Side-chain changes in a minibinder against a putative amidase domain-containing protein

The target was a putative amidase domain-containing protein from Microbacteriaceae, possibly a single domain of it.

Target sequence: MLATTKVVASAITFAYTPDPAIEAAKAAAALDASRLASQLDYVETYWNEYNSAQYGVIGGNDCVNFTSQSLIARGWSMDSEWSFSAGGGYSSAWASSTAFNSYLAAHPERATPLTNDQRDQVEVGDVVQFDWDGSGDWDHTGIVTSVDGDTVLYASHTVDNFDQDIDSASAGRIMFWSI

Starting binder sequence: QERRRFSRRFRELSEEFLERLFRLMELRLRRHPRLRKFFDRLKKRFDERREKGRSTDEIYRNYIQFLEDILFIIEAYENVKEYFKRRRRRRRRQ

Predicted starting complex, target first:
Amino acid sequence: MLATTKVVASAITFAYTPDPAIEAAKAAAALDASRLASQLDYVETYWNEYNSAQYGVIGGNDCVNFTSQSLIARGWSMDSEWSFSAGGGYSSAWASSTAFNSYLAAHPERATPLTNDQRDQVEVGDVVQFDWDGSGDWDHTGIVTSVDGDTVLYASHTVDNFDQDIDSASAGRIMFWSI
Amino acid sequence: QERRRFSRRFRELSEEFLERLFRLMELRLRRHPRLRKFFDRLKKRFDERREKGRSTDEIYRNYIQFLEDILFIIEAYENVKEYFKRRRRRRRRQ
Repeated sequence: MLATTKVVASAITFAYTPDPAIEAAKAAAALDASRLASQLDYVETYWNEYNSAQYGVIGGNDCVNFTSQSLIARGWSMDSEWSFSAGGGYSSAWASSTAFNSYLAAHPERATPLTNDQRDQVEVGDVVQFDWDGSGDWDHTGIVTSVDGDTVLYASHTVDNFDQDIDSASAGRIMFWSI
Repeated sequence: QERRRFSRRFRELSEEFLERLFRLMELRLRRHPRLRKFFDRLKKRFDERREKGRSTDEIYRNYIQFLEDILFIIEAYENVKEYFKRRRRRRRRQ
């Protein structure tokens, strides 16, 4: 408990009755923070080890498969548009950076788009996407693992990265999704 | 009579100060989408309680409680981020 919280609580204690709606919102935020911890633990565990028994390995480019796994750890549930089945089948949004980008754009309740100029709004656990040649198709997807000023680090599969600077390779476009 | 008038004026200025502080905080939170979704829920209940407040003391306490609720949410995320920063430093030293 922080010293600021104790001082404010002392000023209020003689008249305050807990508001169930506020307590529910605070509990939801605490749950989301706990889910962020689960996501980050997943990313640190599997960035260079593949959870292939559960999610296979998508040949050619596994970056969205890995990113999607981290979002399951964050508490996301699969749906008809974003899914991986036990038999090894998957939707296009589970495996393709472009399809995943379109999925997130259609689901503002799950993610908020941020441009490369909005790095001051990027947080650990957010999604990053790269368009290498500026073609308009998204080529690579990862998870933000660190933010320090304008320096943003990420993790991915294909290539397997952890704490890799998003600026280490030249990209035509970079964007983020606030989770 | 003059004492009561001064005390009321002081409380009104304190409420104006708190309202201005929260407006600045609201502006900052617009830049942080993760925090904004919880801020909006807290602000909605704060506004409802403010409309039902019966005394200046009640209204003032609602502003302070709102600030504490916002800090709770911010601290929840900062604690997670700090935990992983420290864990990474320990792992790199090995």

All structures and shifts in binding were computed predictions, and none was confirmed by experiment.

(1) Versus the starting design, the first parent sequence, Tyr77Arg was predicted to bind worse. On the binder's third helix, tyrosine had hydrogen-bonded to target Asp32 and rested against Ala33. Arginine formed salt bridges with target Asp32 and Glu123, but brought its positive charge near target Arg74. The binder shifted and its Arg34 lost a salt bridge to target Asp126, so repulsion and displacement may have outweighed the new pairings.

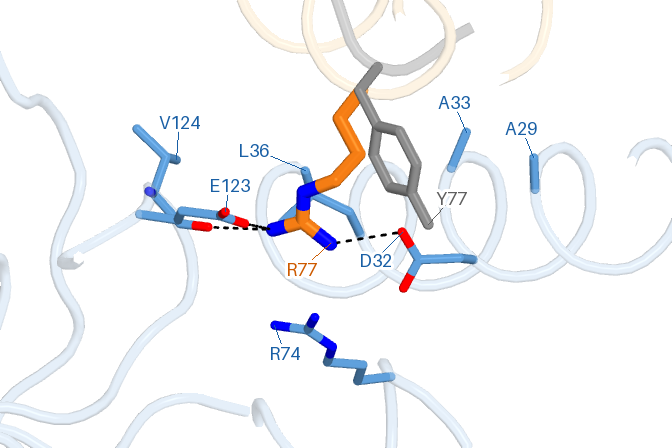
Tyr77Arg, with the old side chain in gray, the new one in orange and target residues, including Asp32, Arg74 and Glu123, in blue. Each close-up shows one of several predicted models, with close polar atoms joined by dashes; a bond that most other predictions lack is treated as absent in the text.

(2) The variant carrying Arg45Lys, Arg61Glu and Tyr77Lys was modelled as a compromised binder. Lys45, on the second helix, gave up the arginine's salt bridge to target Asp19 and its packing against Ala21 and Ile22. Glu61, on the third helix, found no lasting partner. Lys77 paired with target Asp32 and Glu123 but again lay near Arg74. Any of these changes could have contributed.

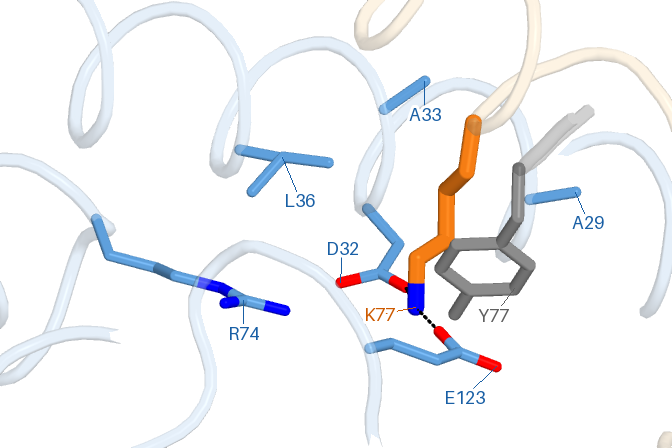
Tyr77Lys with target Asp32, Leu36, Arg74 and Glu123.

(3) Arg61Val sent the predicted affinity down. Arginine had only grazed target Ala15, whereas valine settled against target Tyr16 in the same loop. The contacts did not explain the loss, and Arg61 was retained.

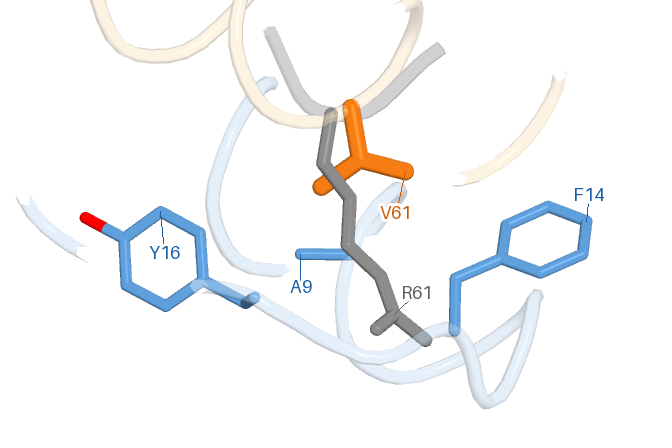
Arg61Val near target Ala9, Phe14 and Tyr16, with the old binder laid onto the new pose.

(4) Together, Gln65Asn, Phe84His and Arg91Glu underperformed the parent sequence by a wide margin in the prediction. Along the third helix, Gln65 had touched target Tyr16, Phe84 had covered target Ala37, Leu40, Asp41 and Glu44, and Arg91 had paired with that same Glu44. The variant could not be placed reliably, leaving its contacts unknown. A more polar ring on a partly nonpolar patch, and an acid facing another acid, were both plausible liabilities.

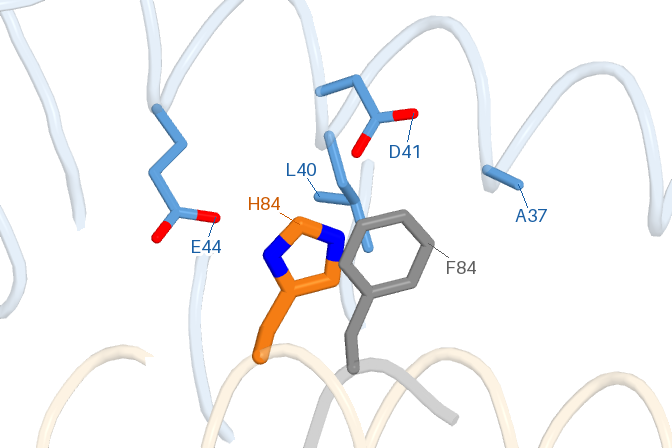
Phe84His with target Ala37, Leu40, Asp41 and Glu44.

(5) With Met25Leu, Phe38Tyr and Gln65Phe, predicted binding improved. On the second helix, Tyr38 preserved the ring's packing against target Ala28 and Ala29 and added a hydrogen bond to the Ala28 backbone. Position 25, on the first helix, had no stable target contact before or after, and Phe65 lost the glutamine's contact with target Tyr16. Binder His32 also came against target Gln121. The new hydroxyl offered an attractive explanation, but its effect was not isolated. All three changes entered the parent sequence.

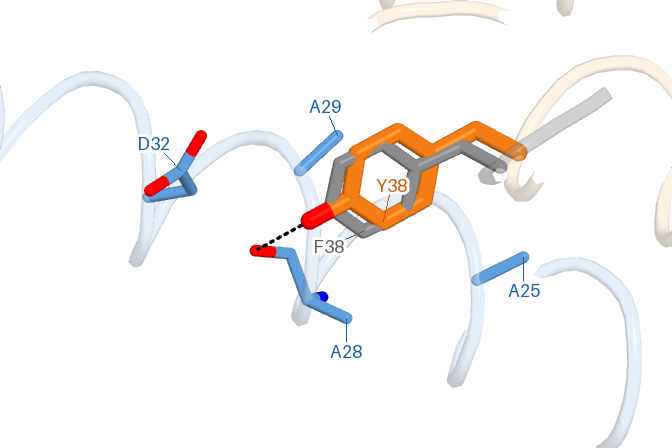
Phe38Tyr with target Ala25, Ala28, Ala29 and Asp32.

(6) Versus the new parent sequence, a design with Arg34Lys, Tyr77Trp and Phe84Ile was predicted to bind far worse, and yielded no trustworthy pose. Arg34, on the second helix, had formed a salt bridge with target Asp126 and hydrogen bonds to the backbone of Val124 and Ile179, a network that lysine's single amine would struggle to reproduce. The other changes enlarged the ring beside target Asp32 and removed the one over target Leu40. The damage could not be apportioned among them.

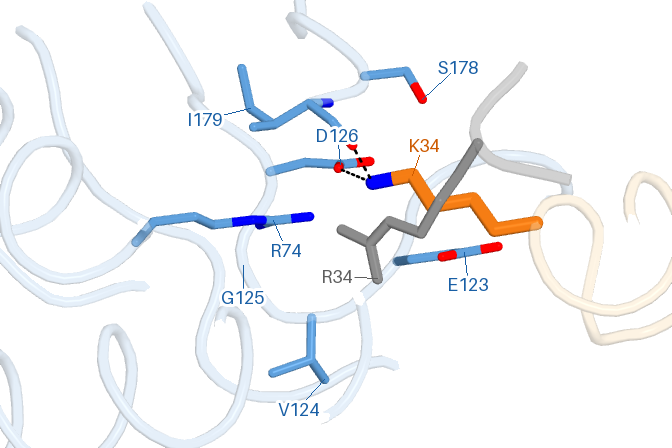
Arg34Lys with target Glu123, Val124, Asp126 and Ile179.

(7) The variant combining Tyr38Phe, Arg61Gln and Tyr77Ile behaved in the prediction as a severely compromised binder. In a shifted pose, Phe38 lay against target Ala21 and Ala25 instead of Ala28 and Ala29, without the backbone hydrogen bond. Ile77 kept target Ala33 but lost Asp32, and Gln61 reached target Tyr16. Binder Arg31 and His32 also left target Gln121. The tyrosines may have helped to position the binder along the target helix, although neither was changed alone here.

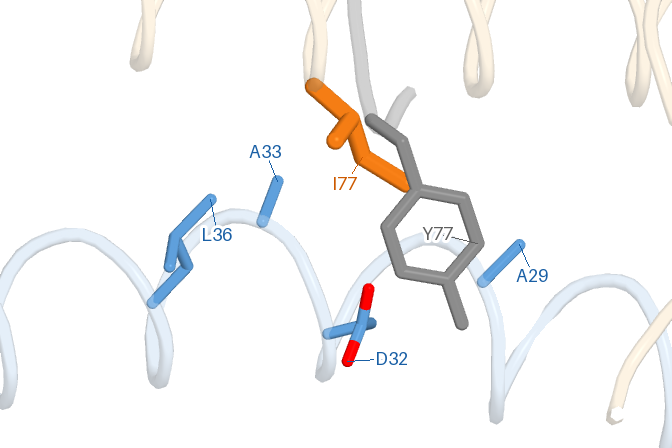
Tyr77Ile with target Ala29, Asp32, Ala33 and Leu36.

(8) Lys81Leu moved the predicted affinity up. On the third helix, lysine had formed a salt bridge with target Glu123 while leaning on Val124, and leucine kept only the nonpolar contact. The binder resettled, with its Arg31 releasing target Asp120, its Pro33 meeting target Gln121 and Glu123, and its Arg34 gaining a backbone hydrogen bond to Glu123. Leucine probably suited the neighbouring valine better, and may have freed the glutamate for other partners. The change was carried forward.

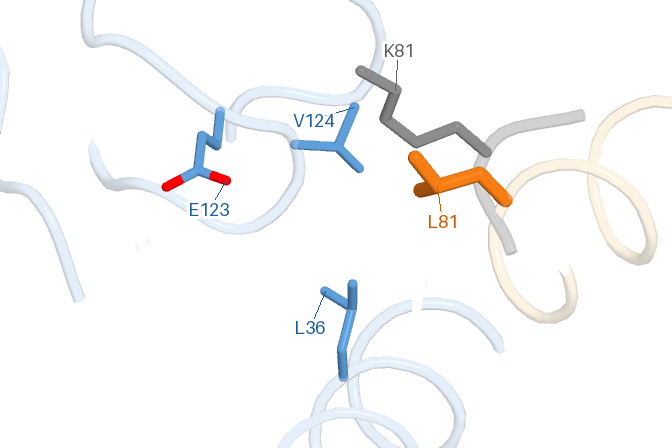
Lys81Leu with target Leu36, Glu123 and Val124.

(9) The set Arg34Lys, Arg41Val and Asp69Asn was computed to underperform this updated parent sequence. The pose shifted, and Lys34 kept the salt bridge to target Asp126 but lost that to Glu123, along with the hydrogen bonds to the Val124 and Ile179 backbone. Val41, on the second helix, added contact with target Ala21. Asn69, on the third, replaced a salt bridge to target Lys26 with a hydrogen bond. Weaker polar anchoring at either 34 or 69 was a reasonable interpretation.

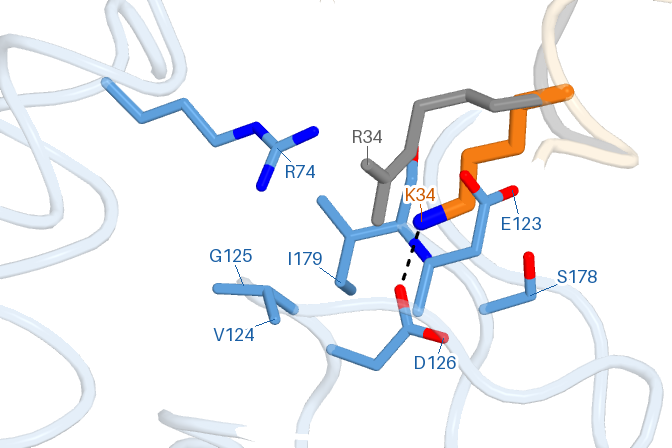
Arg34Lys with target Glu123, Val124, Asp126, Ser178 and Ile179.

(10) Modelled binding worsened with Arg45Val. Arginine had lain across target Ala21 and Ile22 while its charged tip paired with Asp19, but valine reached only Ile22. Binder Arg34 also lost its salt bridge to target Glu123, although binder Arg31 regained target Asp120. Since lysine had lost these local contacts in round 2, the position seemed to favor arginine's reach and broad guanidinium group over positive charge alone.

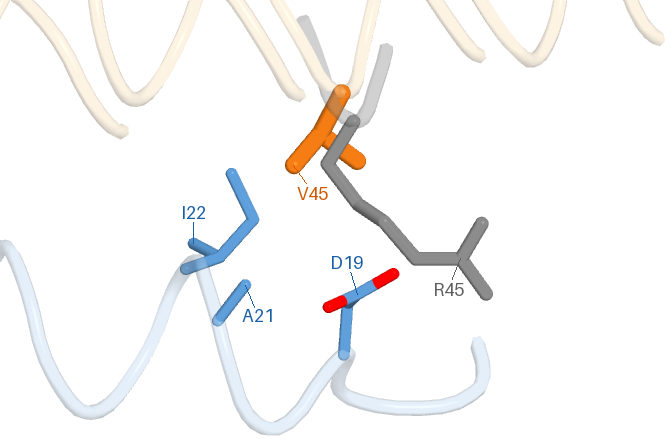
Arg45Val with target Asp19, Ala21 and Ile22.

(11) Versus the parent sequence, the combination of Phe22Leu, His32Tyr and Leu42Phe was expected to bind about equally well. Binder position 22 made no lasting target contact, and loop position 32 only brushed target Glu123 with either ring. On the second helix, Phe42 extended the leucine's contact with target Ile22 to Ala25 and Lys26, while binder Ile73 lost its own contact with Lys26. Packing may simply have been redistributed, and the changes were not kept.

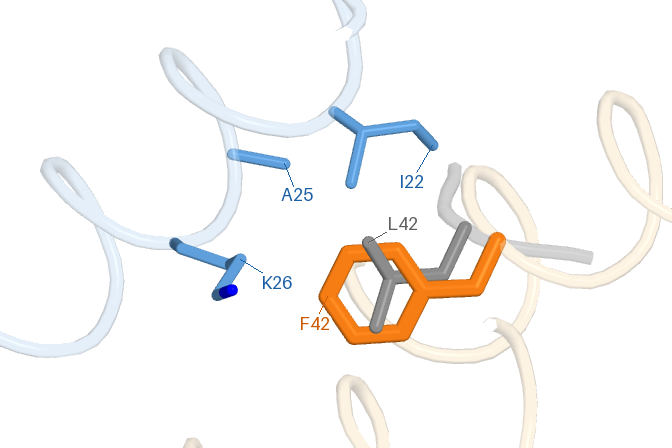
Leu42Phe with target Ile22, Ala25 and Lys26.

(12) The Arg41Val variant was modelled as roughly equivalent to the parent sequence and was not adopted. Arginine had rested on target Ala25 without a charged partner there. Valine touched both Ala21 and Ala25, so a small nonpolar side chain apparently sufficed on this alanine-rich face. This pointed to Arg34Lys, Asp69Asn or both as the likelier source of the loss in round 9.

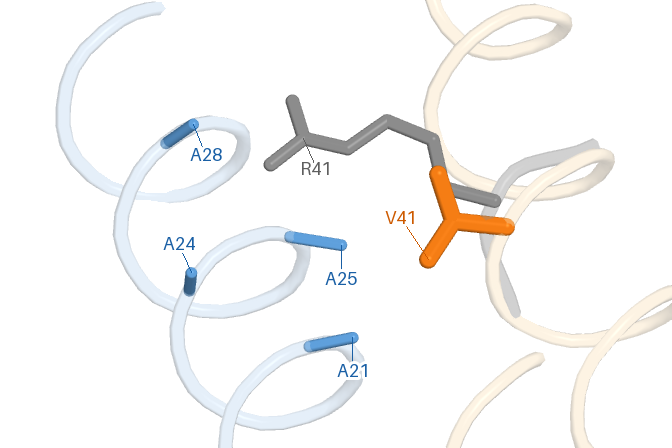
Arg41Val with target Ala21, Ala24, Ala25 and Ala28.

(13) His32Tyr alone left the predicted affinity essentially flat. As in round 11, both side chains merely skimmed target Glu123 from the loop between the binder's first two helices. The larger ring gained no contact, and histidine stayed.

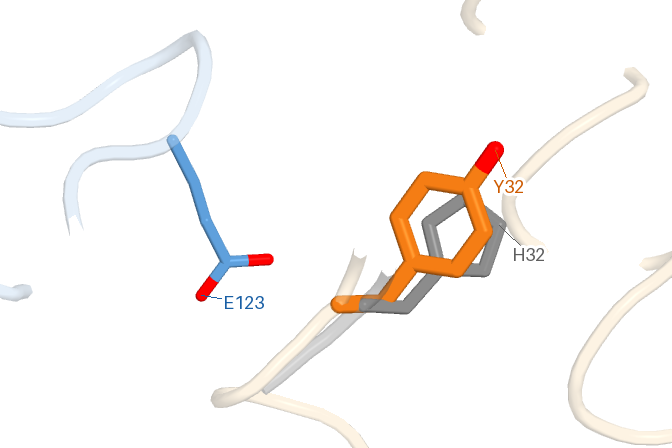
His32Tyr with target Glu123.

(14) Glu19Gln approximately matched the parent sequence in predicted binding. Neither residue engaged the target steadily from this site on the first helix, so removing the charge presumably cost the interface little. The change was not kept.

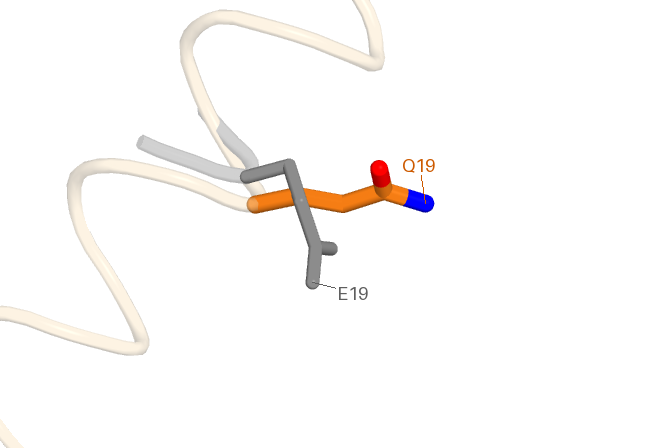
Glu19Gln, with no target residue near enough to be drawn.

(15) With Arg61Glu, Asp69Asn and Phe72Tyr, computed binding worsened sharply. Position 61 moved from target Phe14 to Ala15. Asn69 again traded the salt bridge with target Lys26 for a hydrogen bond while gaining contact with Ile22, and Tyr72 lay against Lys26 as phenylalanine had. The lost charge pair was a recurring suspect, but replacing Arg61 had been unfavorable even alone, and the added hydroxyl at 72 could not be cleared.

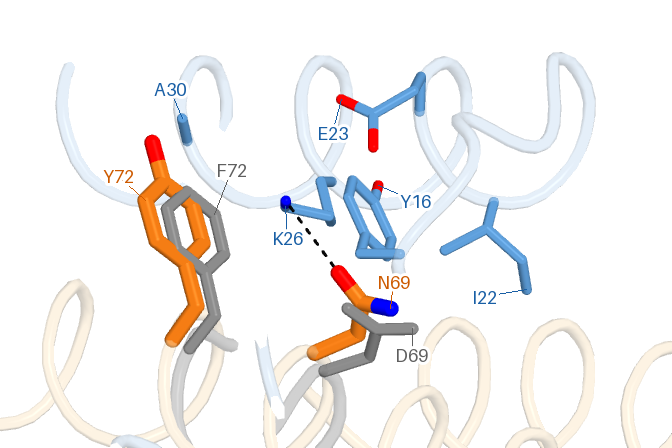
Asp69Asn and Phe72Tyr with target Ile22, Glu23, Lys26 and Ala30.

(16) Versus the parent sequence, Arg34Asp was predicted to bind far worse. Despite lying near target Arg74, arginine had paired with target Glu123 and Asp126 and donated hydrogen bonds to the Val124 and Ile179 backbone. Aspartate held none of these. The binder shifted, its Pro33 leaving target Gln121 and Glu123 and its Tyr38 leaving target Ala28. This single change suggested that the site anchored the pose and called for a long, positively charged hydrogen-bond donor.

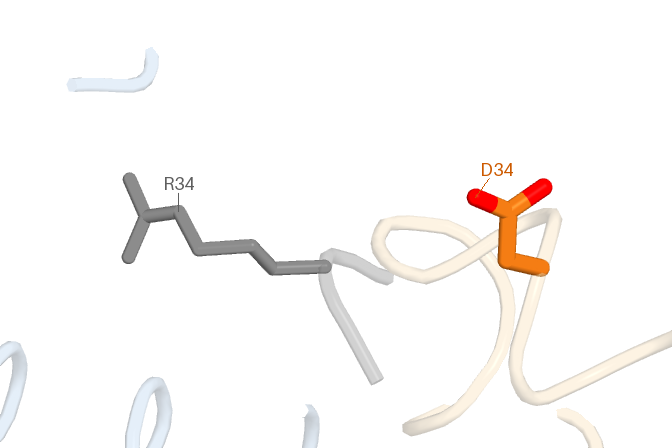
Arg34Asp, with the old binder laid onto the new pose and no target residue near enough to be drawn.

(17) The variant bearing Phe17Leu, Arg41Val and Phe65Ile behaved in the prediction much like the parent sequence. Binder position 17 had no stable contact either way, and Val41 again spanned target Ala21 and Ala25. Phe65 had by now come to rest on target Tyr16, and isoleucine kept that contact while adding target Ile12. The extra nonpolar packing brought no clear benefit, and the parent sequence stood.

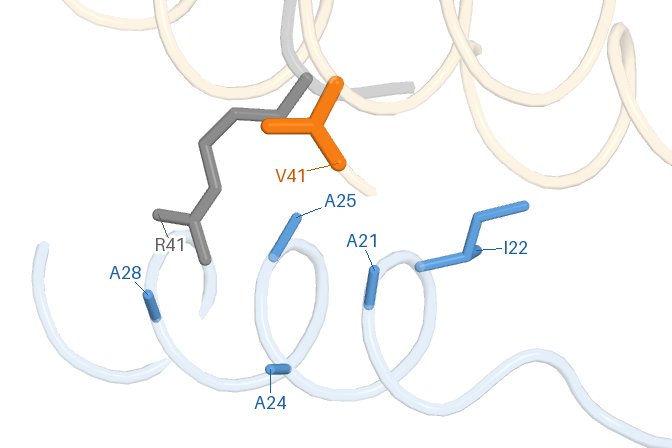
Arg41Val with target Ala21, Ile22, Ala25 and Ala28.

(18) The set Arg28Gln, Ile64Leu and Phe65Tyr was predicted to underperform the parent sequence. Binder position 28 remained without a steady partner. Leu64 met target Phe14, whereas isoleucine had scarcely reached Val8, and Tyr65 stayed on target Tyr16 while hydrogen-bonding to the Ala15 backbone. At target Asp32, binder Tyr77 gained a hydrogen bond and binder Tyr38 lost its packing. These contacts, mostly gains, did not account for the decline.

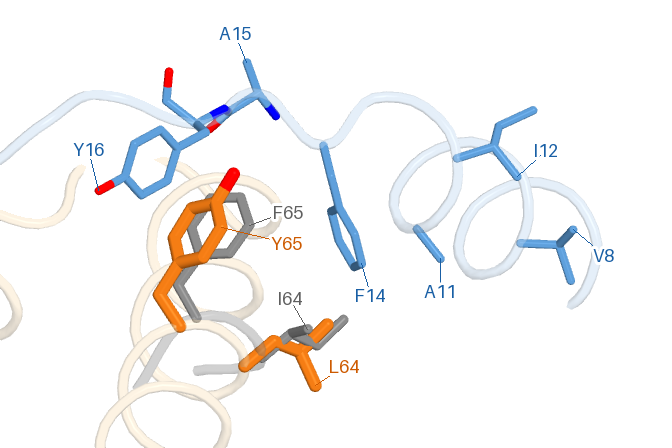
Phe65Tyr and Ile64Leu with target Val8, Phe14, Ala15 and Tyr16.

The best design overall was that of round 8, carrying Met25Leu, Phe38Tyr, Gln65Phe and Lys81Leu. It was predicted to bind far better than the starting design, and its interface was modelled with confidence.

Final binder sequence: QERRRFSRRFRELSEEFLERLFRLLELRLRRHPRLRKYFDRLKKRFDERREKGRSTDEIYRNYIFFLEDILFIIEAYENVLEYFKRRRRRRRRQ

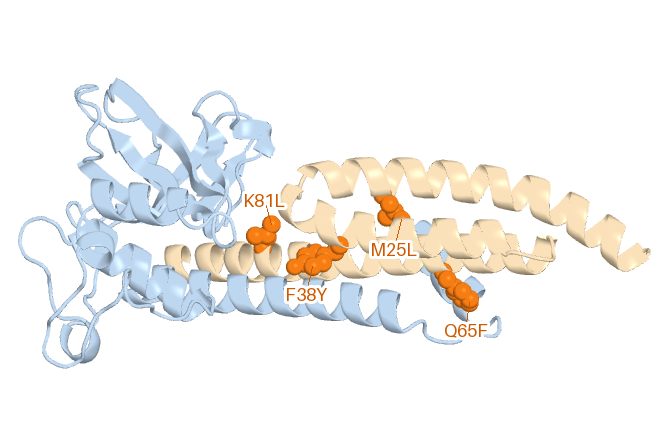
The whole final complex, with the target in pale blue, the binder in pale orange and the side chains that differ from the start as orange spheres.

Taken together, the predictions favored an interface carried by the binder's second and third helices. Single changes supported arginine at 34, facing target Glu123, Asp126 and nearby backbone, and arginine at 45, reaching target Asp19. They also favored leucine over lysine at 81, beside target Val124, and tyrosine over arginine at 77, which finally lay on target Leu36. Arginine was preferred at 61 for reasons the contacts did not reveal.

Evidence from combined changes, and therefore less certain, favored tyrosine at 38 against target Ala28, Ala29 and Asp32, and aspartate at 69 with phenylalanine at 72 against target Lys26. The same held for phenylalanine at 84 over target Ala37 and Leu40, and for arginine at 91, which joined the unchanged binder Arg87 and Arg88 around target Glu44. Binder positions 19, 32 and 41 tolerated the replacements tried alone.

The predictions argued against an acid at 34, a short side chain at 45, a positive charge at 77 and, more tentatively, lysine at 34 or loss of the charge at 69. Added contacts were a poor guide by themselves, since a design could gain salt bridges and lose predicted affinity, or surrender one and improve.